A nanobody against an N-acetyltransferase domain-containing protein

The target is an N-acetyltransferase domain-containing protein, possibly represented here by a single domain. Its site spans helices, strands and loops, and combines many acidic side chains with nonpolar patches. The binder is a nanobody of 126 residues.

Target sequence: MKMREALLSEANELSEFALYSKATWNYSEEFILACKEDLTITEEYIKSNYVYVLENDNMKIGFFSFLRNDNALDFLYLHPRYKGKGYGNILWEFVIEKAHELGLTSFTIDSDPNAKGYYLKMGAKLIGETPSTVFKDRLLPLLQYDV

Starting nanobody: EVQLVESGGGLVQPGGSLRLSCAASGFLFSSPGMYWVRQAPGKGLEWVATISRFGKSTYYVDSVKGRFTISRDNAKKSLYLQMNSLRAEDTAVYYCARGRGHSSPDINLDEVRRYRGQGTLVTVSS

Modelled complex:
Amino acid sequence: MKMREALLSEANELSEFALYSKATWNYSEEFILACKEDLTITEEYIKSNYVYVLENDNMKIGFFSFLRNDNALDFLYLHPRYKGKGYGNILWEFVIEKAHELGLTSFTIDSDPNAKGYYLKMGAKLIGETPSTVFKDRLLPLLQYDV
Amino acid sequence: EVQLVESGGGLVQPGGSLRLSCAASGFLFSSPGMYWVRQAPGKGLEWVATISRFGKSTYYVDSVKGRFTISRDNAKKSLYLQMNSLRAEDTAVYYCARGRGHSSPDINLDEVRRYRGQGTLVTVSS
Repeated sequence: MKMREALLSEANELSEFALYSKATWNYSEEFILACKEDLTITEEYIKSNYVYVLENDNMKIGFFSFLRNDNALDFLYLHPRYKGKGYGNILWEFVIEKAHELGLTSFTIDSDPNAKGYYLKMGAKLIGETPSTVFKDRLLPLLQYDV
Repeated sequence: EVQLVESGGGLVQPGGSLRLSCAASGFLFSSPGMYWVRQAPGKGLEWVATISRFGKSTYYVDSVKGRFTISRDNAKKSLYLQMNSLRAEDTAVYYCARGRGHSSPDINLDEVRRYRGQGTLVTVSS
């Protein structure tokens, strides 16, 4: 099992990966379509930020990214077939390893509500939570992890 | 260093128009969704408008629908708010804000409170 930098040629595949992973949560098709544009990963994004892929035997297990000039974890997605099998803990170990390599002392996470529990379990702290202005009954957690 | 610099505010009569601009630097401008938020005197922050990263989707608070238009020019790293048919209730300091990759179409106002520029004042008065 290896973590590597994302290839520019993977931009479209990672975009589909993110959308597919988000679509497994109980969201309407309307909501998923509203997210599609902003879940698009471009070659410019990969060049401008720190994007990493966790893989085993040429199978992508998950990926994550850190913003280059912001102390923030931006994308983190696990492939749905690996959910509930301990791969989330493994992915987080690599997130922390990379955070150390980048010299971060802390980073923020602007989380999907469905991922809030995962980040809390991994040791992030809730530092803010705001009701959605676009989607009723949706809370937007902001978390911080101290490396 | 991330910077968001708002401009274009001023004093205008009710029914008038203004165009706000936001110049961005220090991040990949085409990556996030972008937002306008405002703060009226003595009030908290209010979300005004959202534009998706490539401009394909826009959203507005009900009080400004049909009067305000959000737009962006990714090549110029700029965000705009065209404000028509202005009302006294639109008087506020206006701020631009950037989203985070997968939080669209929403903006986290706690994030905006932690990070925002000086804003640009819009005063609508007779």

Numbering runs sequentially along each chain and follows no antibody scheme. However plausible they look, all structures and binding effects described here are computed predictions, and none is measured.

On the target, the helical part of the site presents E37, D38 and E44, the strands present D74, D110 and L140, and a loop carries S132 through F135 and R138. At the start, the nanobody's CDR1 lies against target E44, CDR2 gathers around target E37, and CDR3 reaches across the strands to that loop. Each trial is compared with the baseline, the best design up to that point, and all edits are to the binder.

1. R53Y/G55D is predicted to weaken binding. In CDR2, R53 hydrogen-bonds with target D38 and T40, whereas tyrosine makes only a backbone hydrogen bond to target E37. The new aspartate also bonds to E37 through its backbone, but brings two negative charges together. Lost bonds and repulsion are both plausible causes, and the paired edits cannot separate them.

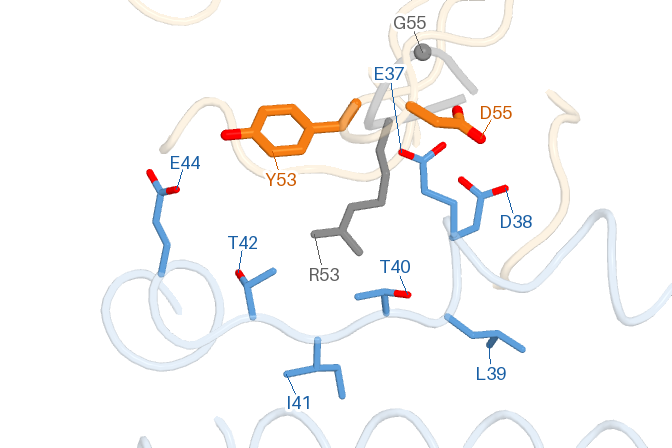
R53Y/G55D near target E37, D38 and T40, with old side chains in gray, new ones in orange and target residues in blue. Here and below, any dashes link polar atoms that lie close in one sampled model; the text counts only contacts that most of the models share.

2. H102W is predicted to be tolerated, with no clear gain. This CDR3 histidine hydrogen-bonds to the backbone of target D74. Tryptophan bonds instead to the backbone of target D110 and spreads over target D110, S111, D112 and L140. The larger ring appears to trade one set of interactions for another of similar worth, and histidine stays.

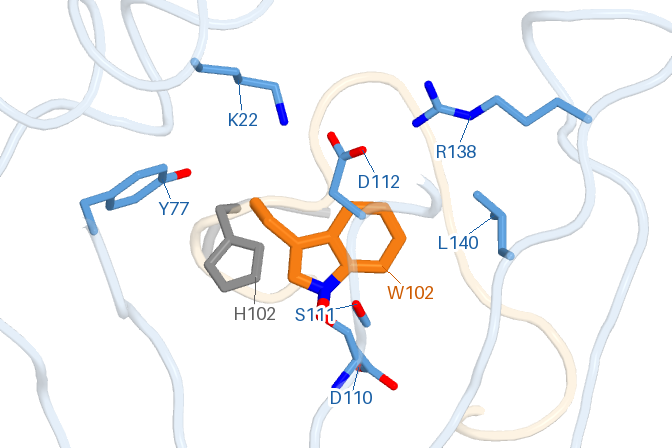
H102W with target D110, S111, D112 and L140.

3. With N108E, the nanobody is expected to be a much weaker binder. N108, in CDR3, hydrogen-bonds to target T130 and the backbone of target L140. The glutamate variant cannot be placed reliably on the target, so its contacts are unknown. An added negative charge near target D110 is one possible cause.

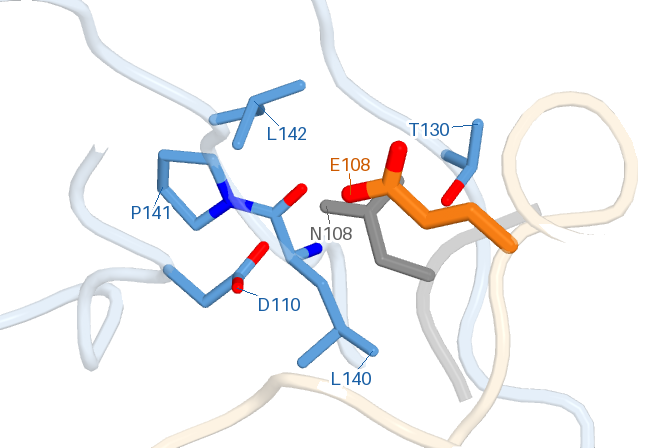
N108E with target D110, T130 and L140.

4. S30R is predicted to leave binding about the same. The CDR1 serine has no consistent partner, while arginine reaches target E44 and forms a salt bridge. The cost of desolvating and ordering a long side chain may cancel the attraction. The edit is not kept.

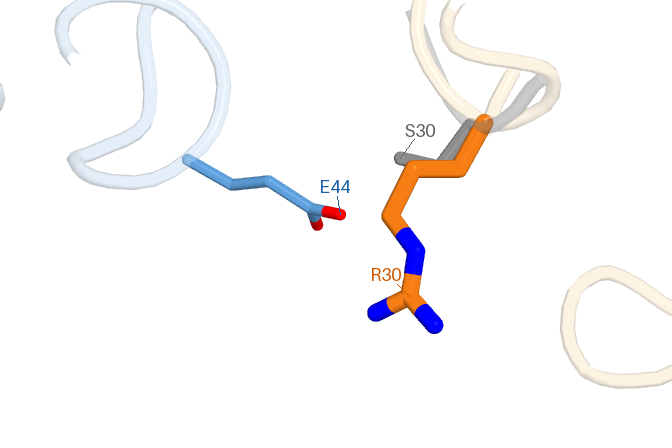
S30R beside target E44.

5. N108V is predicted to be tolerated, and the baseline stands. Valine replaces the asparagine's hydrogen bonds to target T130 and L140 with nonpolar contact against the same residues. Those bonds therefore seem dispensable. Taken with trial 3, this suggests that the position accepts compact, neutral side chains more readily than a longer, acidic one.

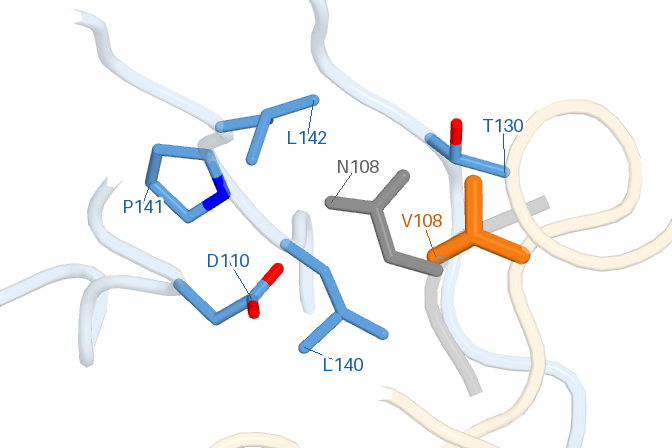
N108V with target T130, L140 and L142.

6. S103F is predicted to strengthen binding and enters the baseline. The CDR3 serine only grazes target D110, whereas phenylalanine rests against target S111 and D112. Next door, binder H102 gains hydrogen bonds with target D74. The benefit may come from the added contact surface, from a better seating of the loop, or from both.

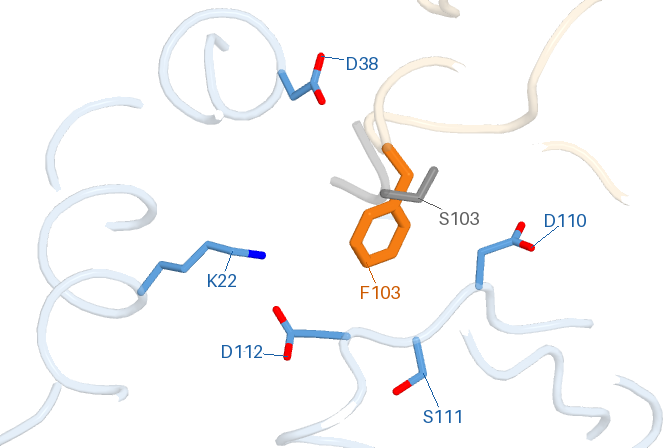
S103F with target D110, S111 and D112.

7. G101M is predicted to be severely damaging. This CDR3 glycine lies at the edge of contact with target L67 and D74, and methionine finds no lasting partner. Binder H102 loses its backbone hydrogen bond to target D74, while binder E111 comes close to the like-charged target D110. Glycine probably permits a close approach or backbone shape that methionine disrupts.

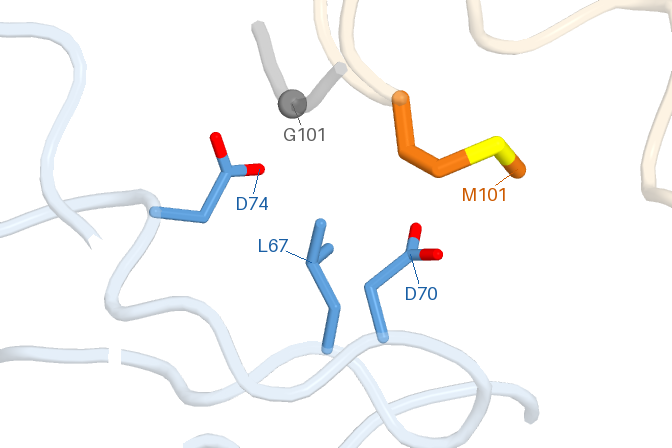
G101M with target L67, D70 and D74.

8. The T50I/S52N variant is expected to be a weaker binder. Both edits lie in CDR2. Isoleucine, like threonine, merely brushes the target loop at T133, and asparagine retains the serine's hydrogen bond to target E37. However, binder R53 and F54 each lose a hydrogen bond to E37. Added bulk may disturb this network, though neither edit can be blamed alone.

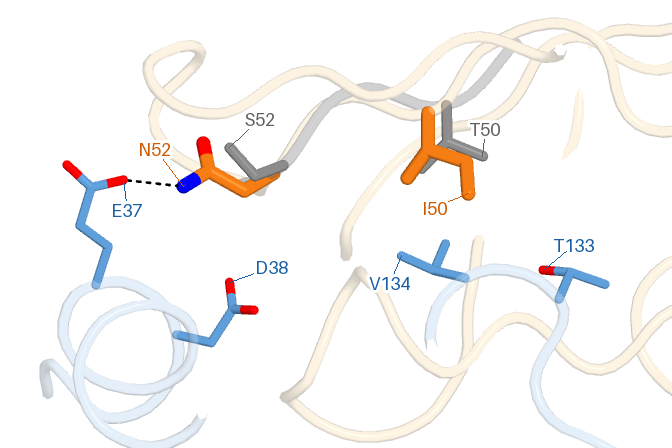
T50I/S52N with target E37, D38, T133 and V134.

9. Little change in binding is predicted for G26Q. The CDR1 glycine makes a backbone hydrogen bond to target N69, which glutamine scarcely contacts. Elsewhere, binder N108 gains a hydrogen bond to target T130. The lost bond seems either minor or compensated, and glycine remains.

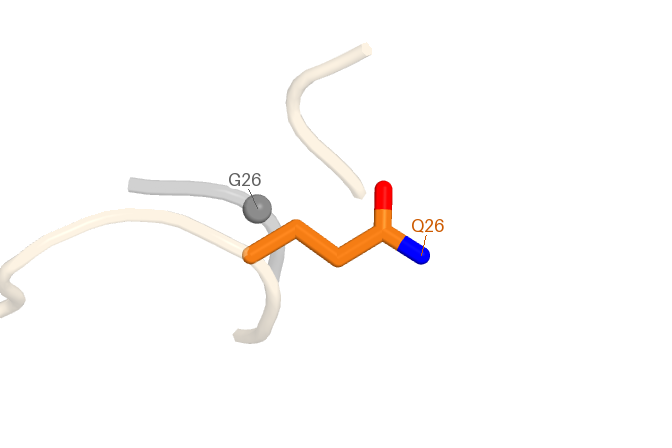
G26Q, with no target residue near enough to be drawn.

10. D106R is predicted to be tolerated but does not displace the baseline. The CDR3 aspartate lies against target S132 and L140 and hydrogen-bonds to target T133. Arginine keeps contact with L140 and bonds to target T130 and the backbone of target L140 and P141. Charge reversal may cost little because this surface offers partners to both donors and acceptors.

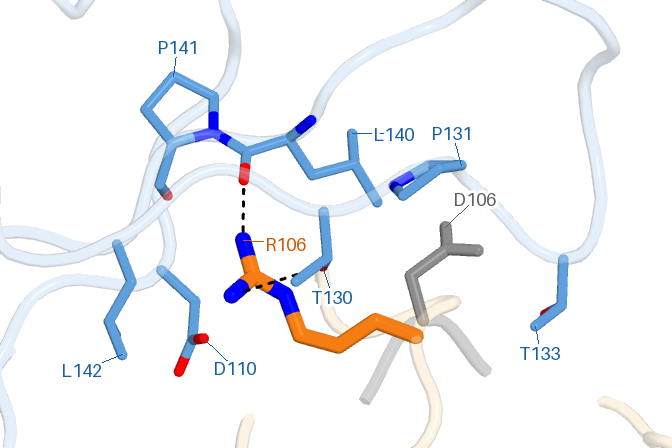
D106R with target T130, T133, L140 and P141.

11. F103G is expected to bind about as well as the baseline. The ring's contacts with target S111 and D112 disappear and the nanobody shifts, bringing framework W47 against target V134 and binder S52 and R53 against target E37. These gains may offset the loss, so the advantage over serine in trial 6 need not come from the ring alone. Phenylalanine is retained.

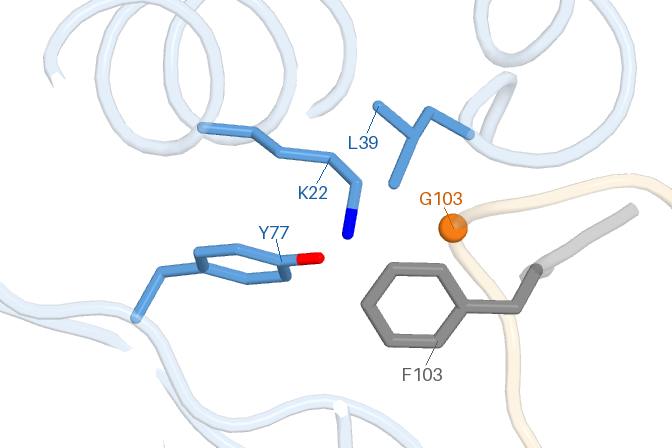
F103G with target K22, L39 and Y77, the old binder superimposed on the new pose.

12. F103G/D106Y is predicted to be neutral for binding. Glycine makes only glancing contact with target D38, while tyrosine covers target T130, P131, S132, R138 and L140 and hydrogen-bonds to R138. This broader footprint brings no net advantage alongside glycine, and neither edit is carried forward from this trial.

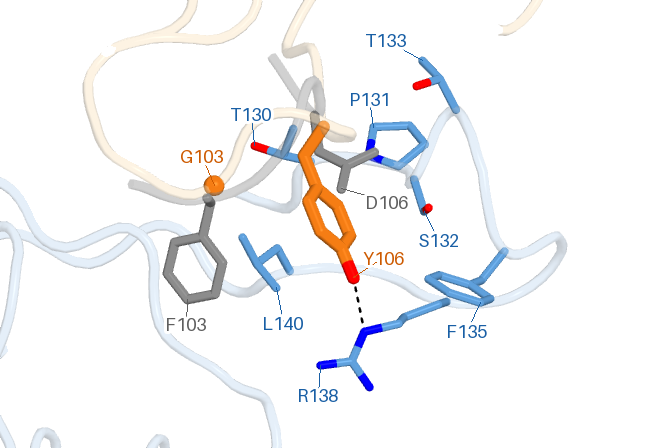
F103G/D106Y with target T130, S132, R138 and L140.

13. S52N/R100G is predicted to be damaging. In CDR3, R100 hydrogen-bonds to target T108 and forms a salt bridge with target D110, whereas glycine offers only a backbone bond to the latter. Asparagine still bonds to target E37, but binder R53, F54 and G55 lose their hydrogen bonds to it, echoing trial 8. Either disturbance could account for the result.

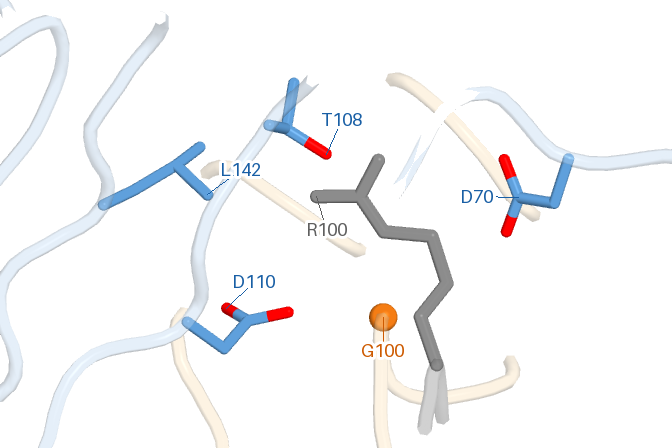
R100G with target D70, T108 and D110.

14. P105K is predicted to be advantageous and joins S103F in the baseline. Lysine preserves the CDR3 proline's backbone hydrogen bond to target T133 and its contact with target V134. It also lies against target F135, bonds to the backbone of target A34 and forms a salt bridge with target D38. Its two parts seem well matched to the site, the hydrocarbon stem to the nonpolar loop and the charged tip to the acidic helix.

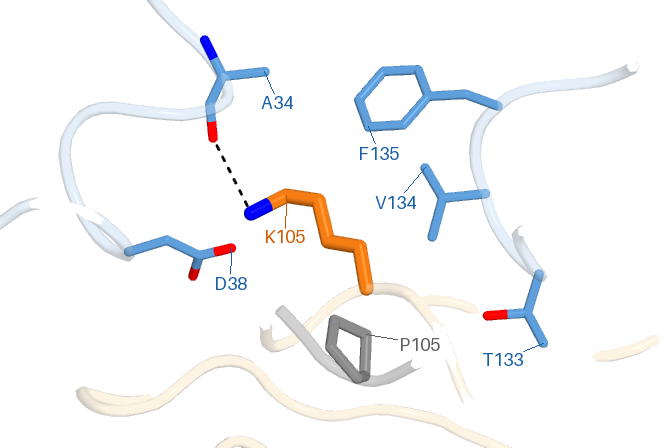
P105K with target A34, D38, V134 and F135.

15. F54L/H102G is predicted to weaken binding greatly. In CDR2, leucine keeps the phenylalanine's contacts with target E37 but not with target T40. In CDR3, glycine retains a backbone bond to target D74 but gives up the histidine's side-chain bond and its fit against target D38, D74 and F75. Binder K105 also loses its salt bridge. The losses are more extensive at position 102, although the leucine may contribute too.

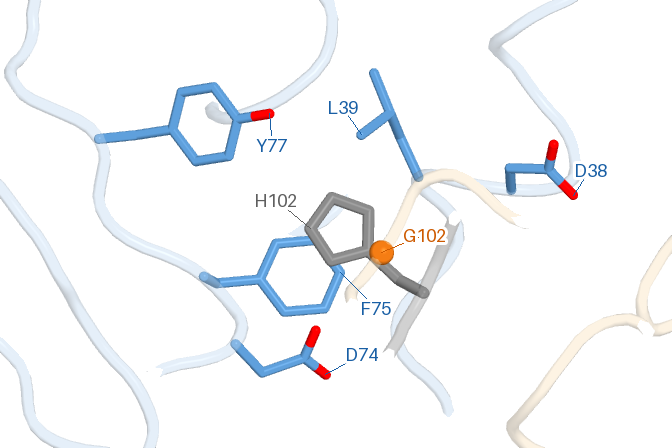
H102G with target D38, D74 and F75.

16. A weaker binder is expected from S52Y. Tyrosine leans on target E37 without making the serine's hydrogen bond, and binder K105 loses its bond to the backbone of target A34. Together with the two asparagine-containing variants, this single edit suggests that a small hydroxyl side chain fits best beside target E37.

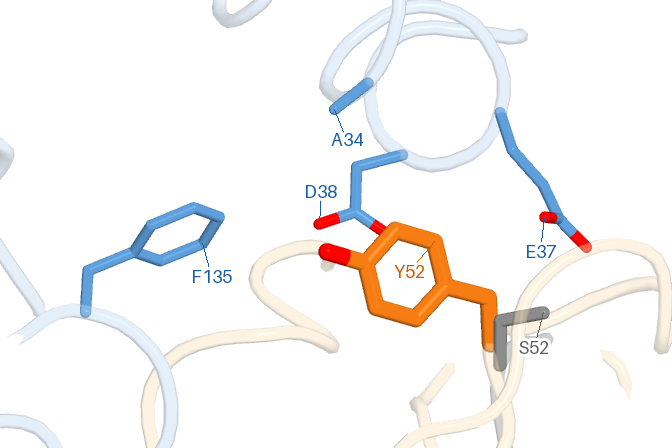
S52Y with target A34, E37 and D38.

17. R53K/D106Y is predicted to strengthen binding, and both edits are kept. Lysine retains the arginine's hydrogen bonds to the backbone of target D38 and T40, loses the one to target E37, and lies against all three. Tyrosine exchanges the aspartate's bond to target S132 for one to target R138, and extends contact from target L140 to T130, S132 and R138. Neither edit is tested alone, and tyrosine brings no net gain in trial 12, so the credit belongs to the pair.

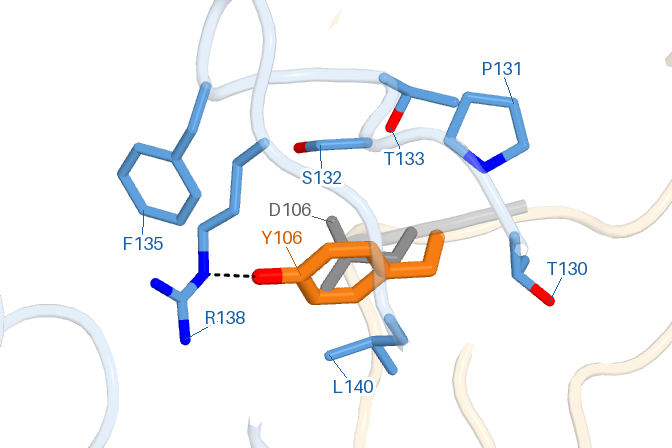
D106Y with target T130, S132, R138 and L140.

The best design overall carries R53K/S103F/P105K/D106Y. It is expected to be a much stronger binder than the starting nanobody, and its interface is modelled with confidence.

Final nanobody: EVQLVESGGGLVQPGGSLRLSCAASGFLFSSPGMYWVRQAPGKGLEWVATISKFGKSTYYVDSVKGRFTISRDNAKKSLYLQMNSLRAEDTAVYYCARGRGHFSKYINLDEVRRYRGQGTLVTVSS

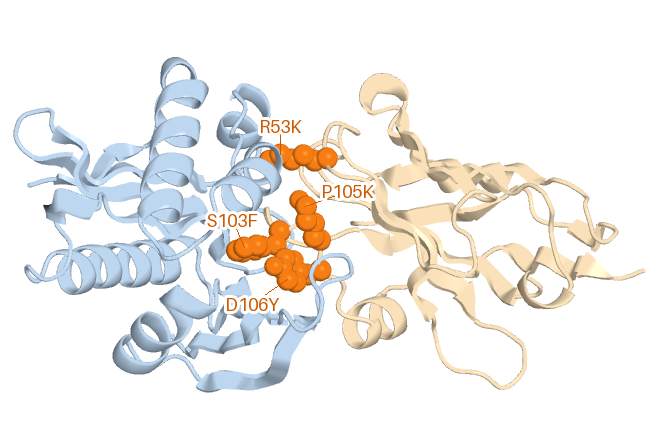
The final complex, with the target in pale blue, the binder in pale orange and side chains that differ from the start as orange spheres.

The predictions favor a binder whose CDR2 and CDR3 carry the interface. In CDR2, they favor a small serine at 52 and a long, basic residue at 53, with the backbone of 54 and 55 positioned to bond to target E37. In CDR3, they favor keeping arginine at 100 opposite target D110, glycine at 101 and a hydrogen-bonding ring at 102, although the side chains at 100 and 102 are removed only in paired edits. Phenylalanine is preferred to serine at 103, with glycine comparable to phenylalanine. Lysine at 105 links the target's acidic helix to its nonpolar loop. Position 106 is permissive, with tyrosine favored alongside lysine at 53, and 108 suits a compact, neutral residue.

The predictions argue against bulk at binder positions 52 and 101, against glutamate at 108 and, less certainly, against an acid at 55. They also give little reason to pursue added contacts for their own sake, since a new salt bridge at 30 or a larger ring at 102 leaves predicted binding about the same.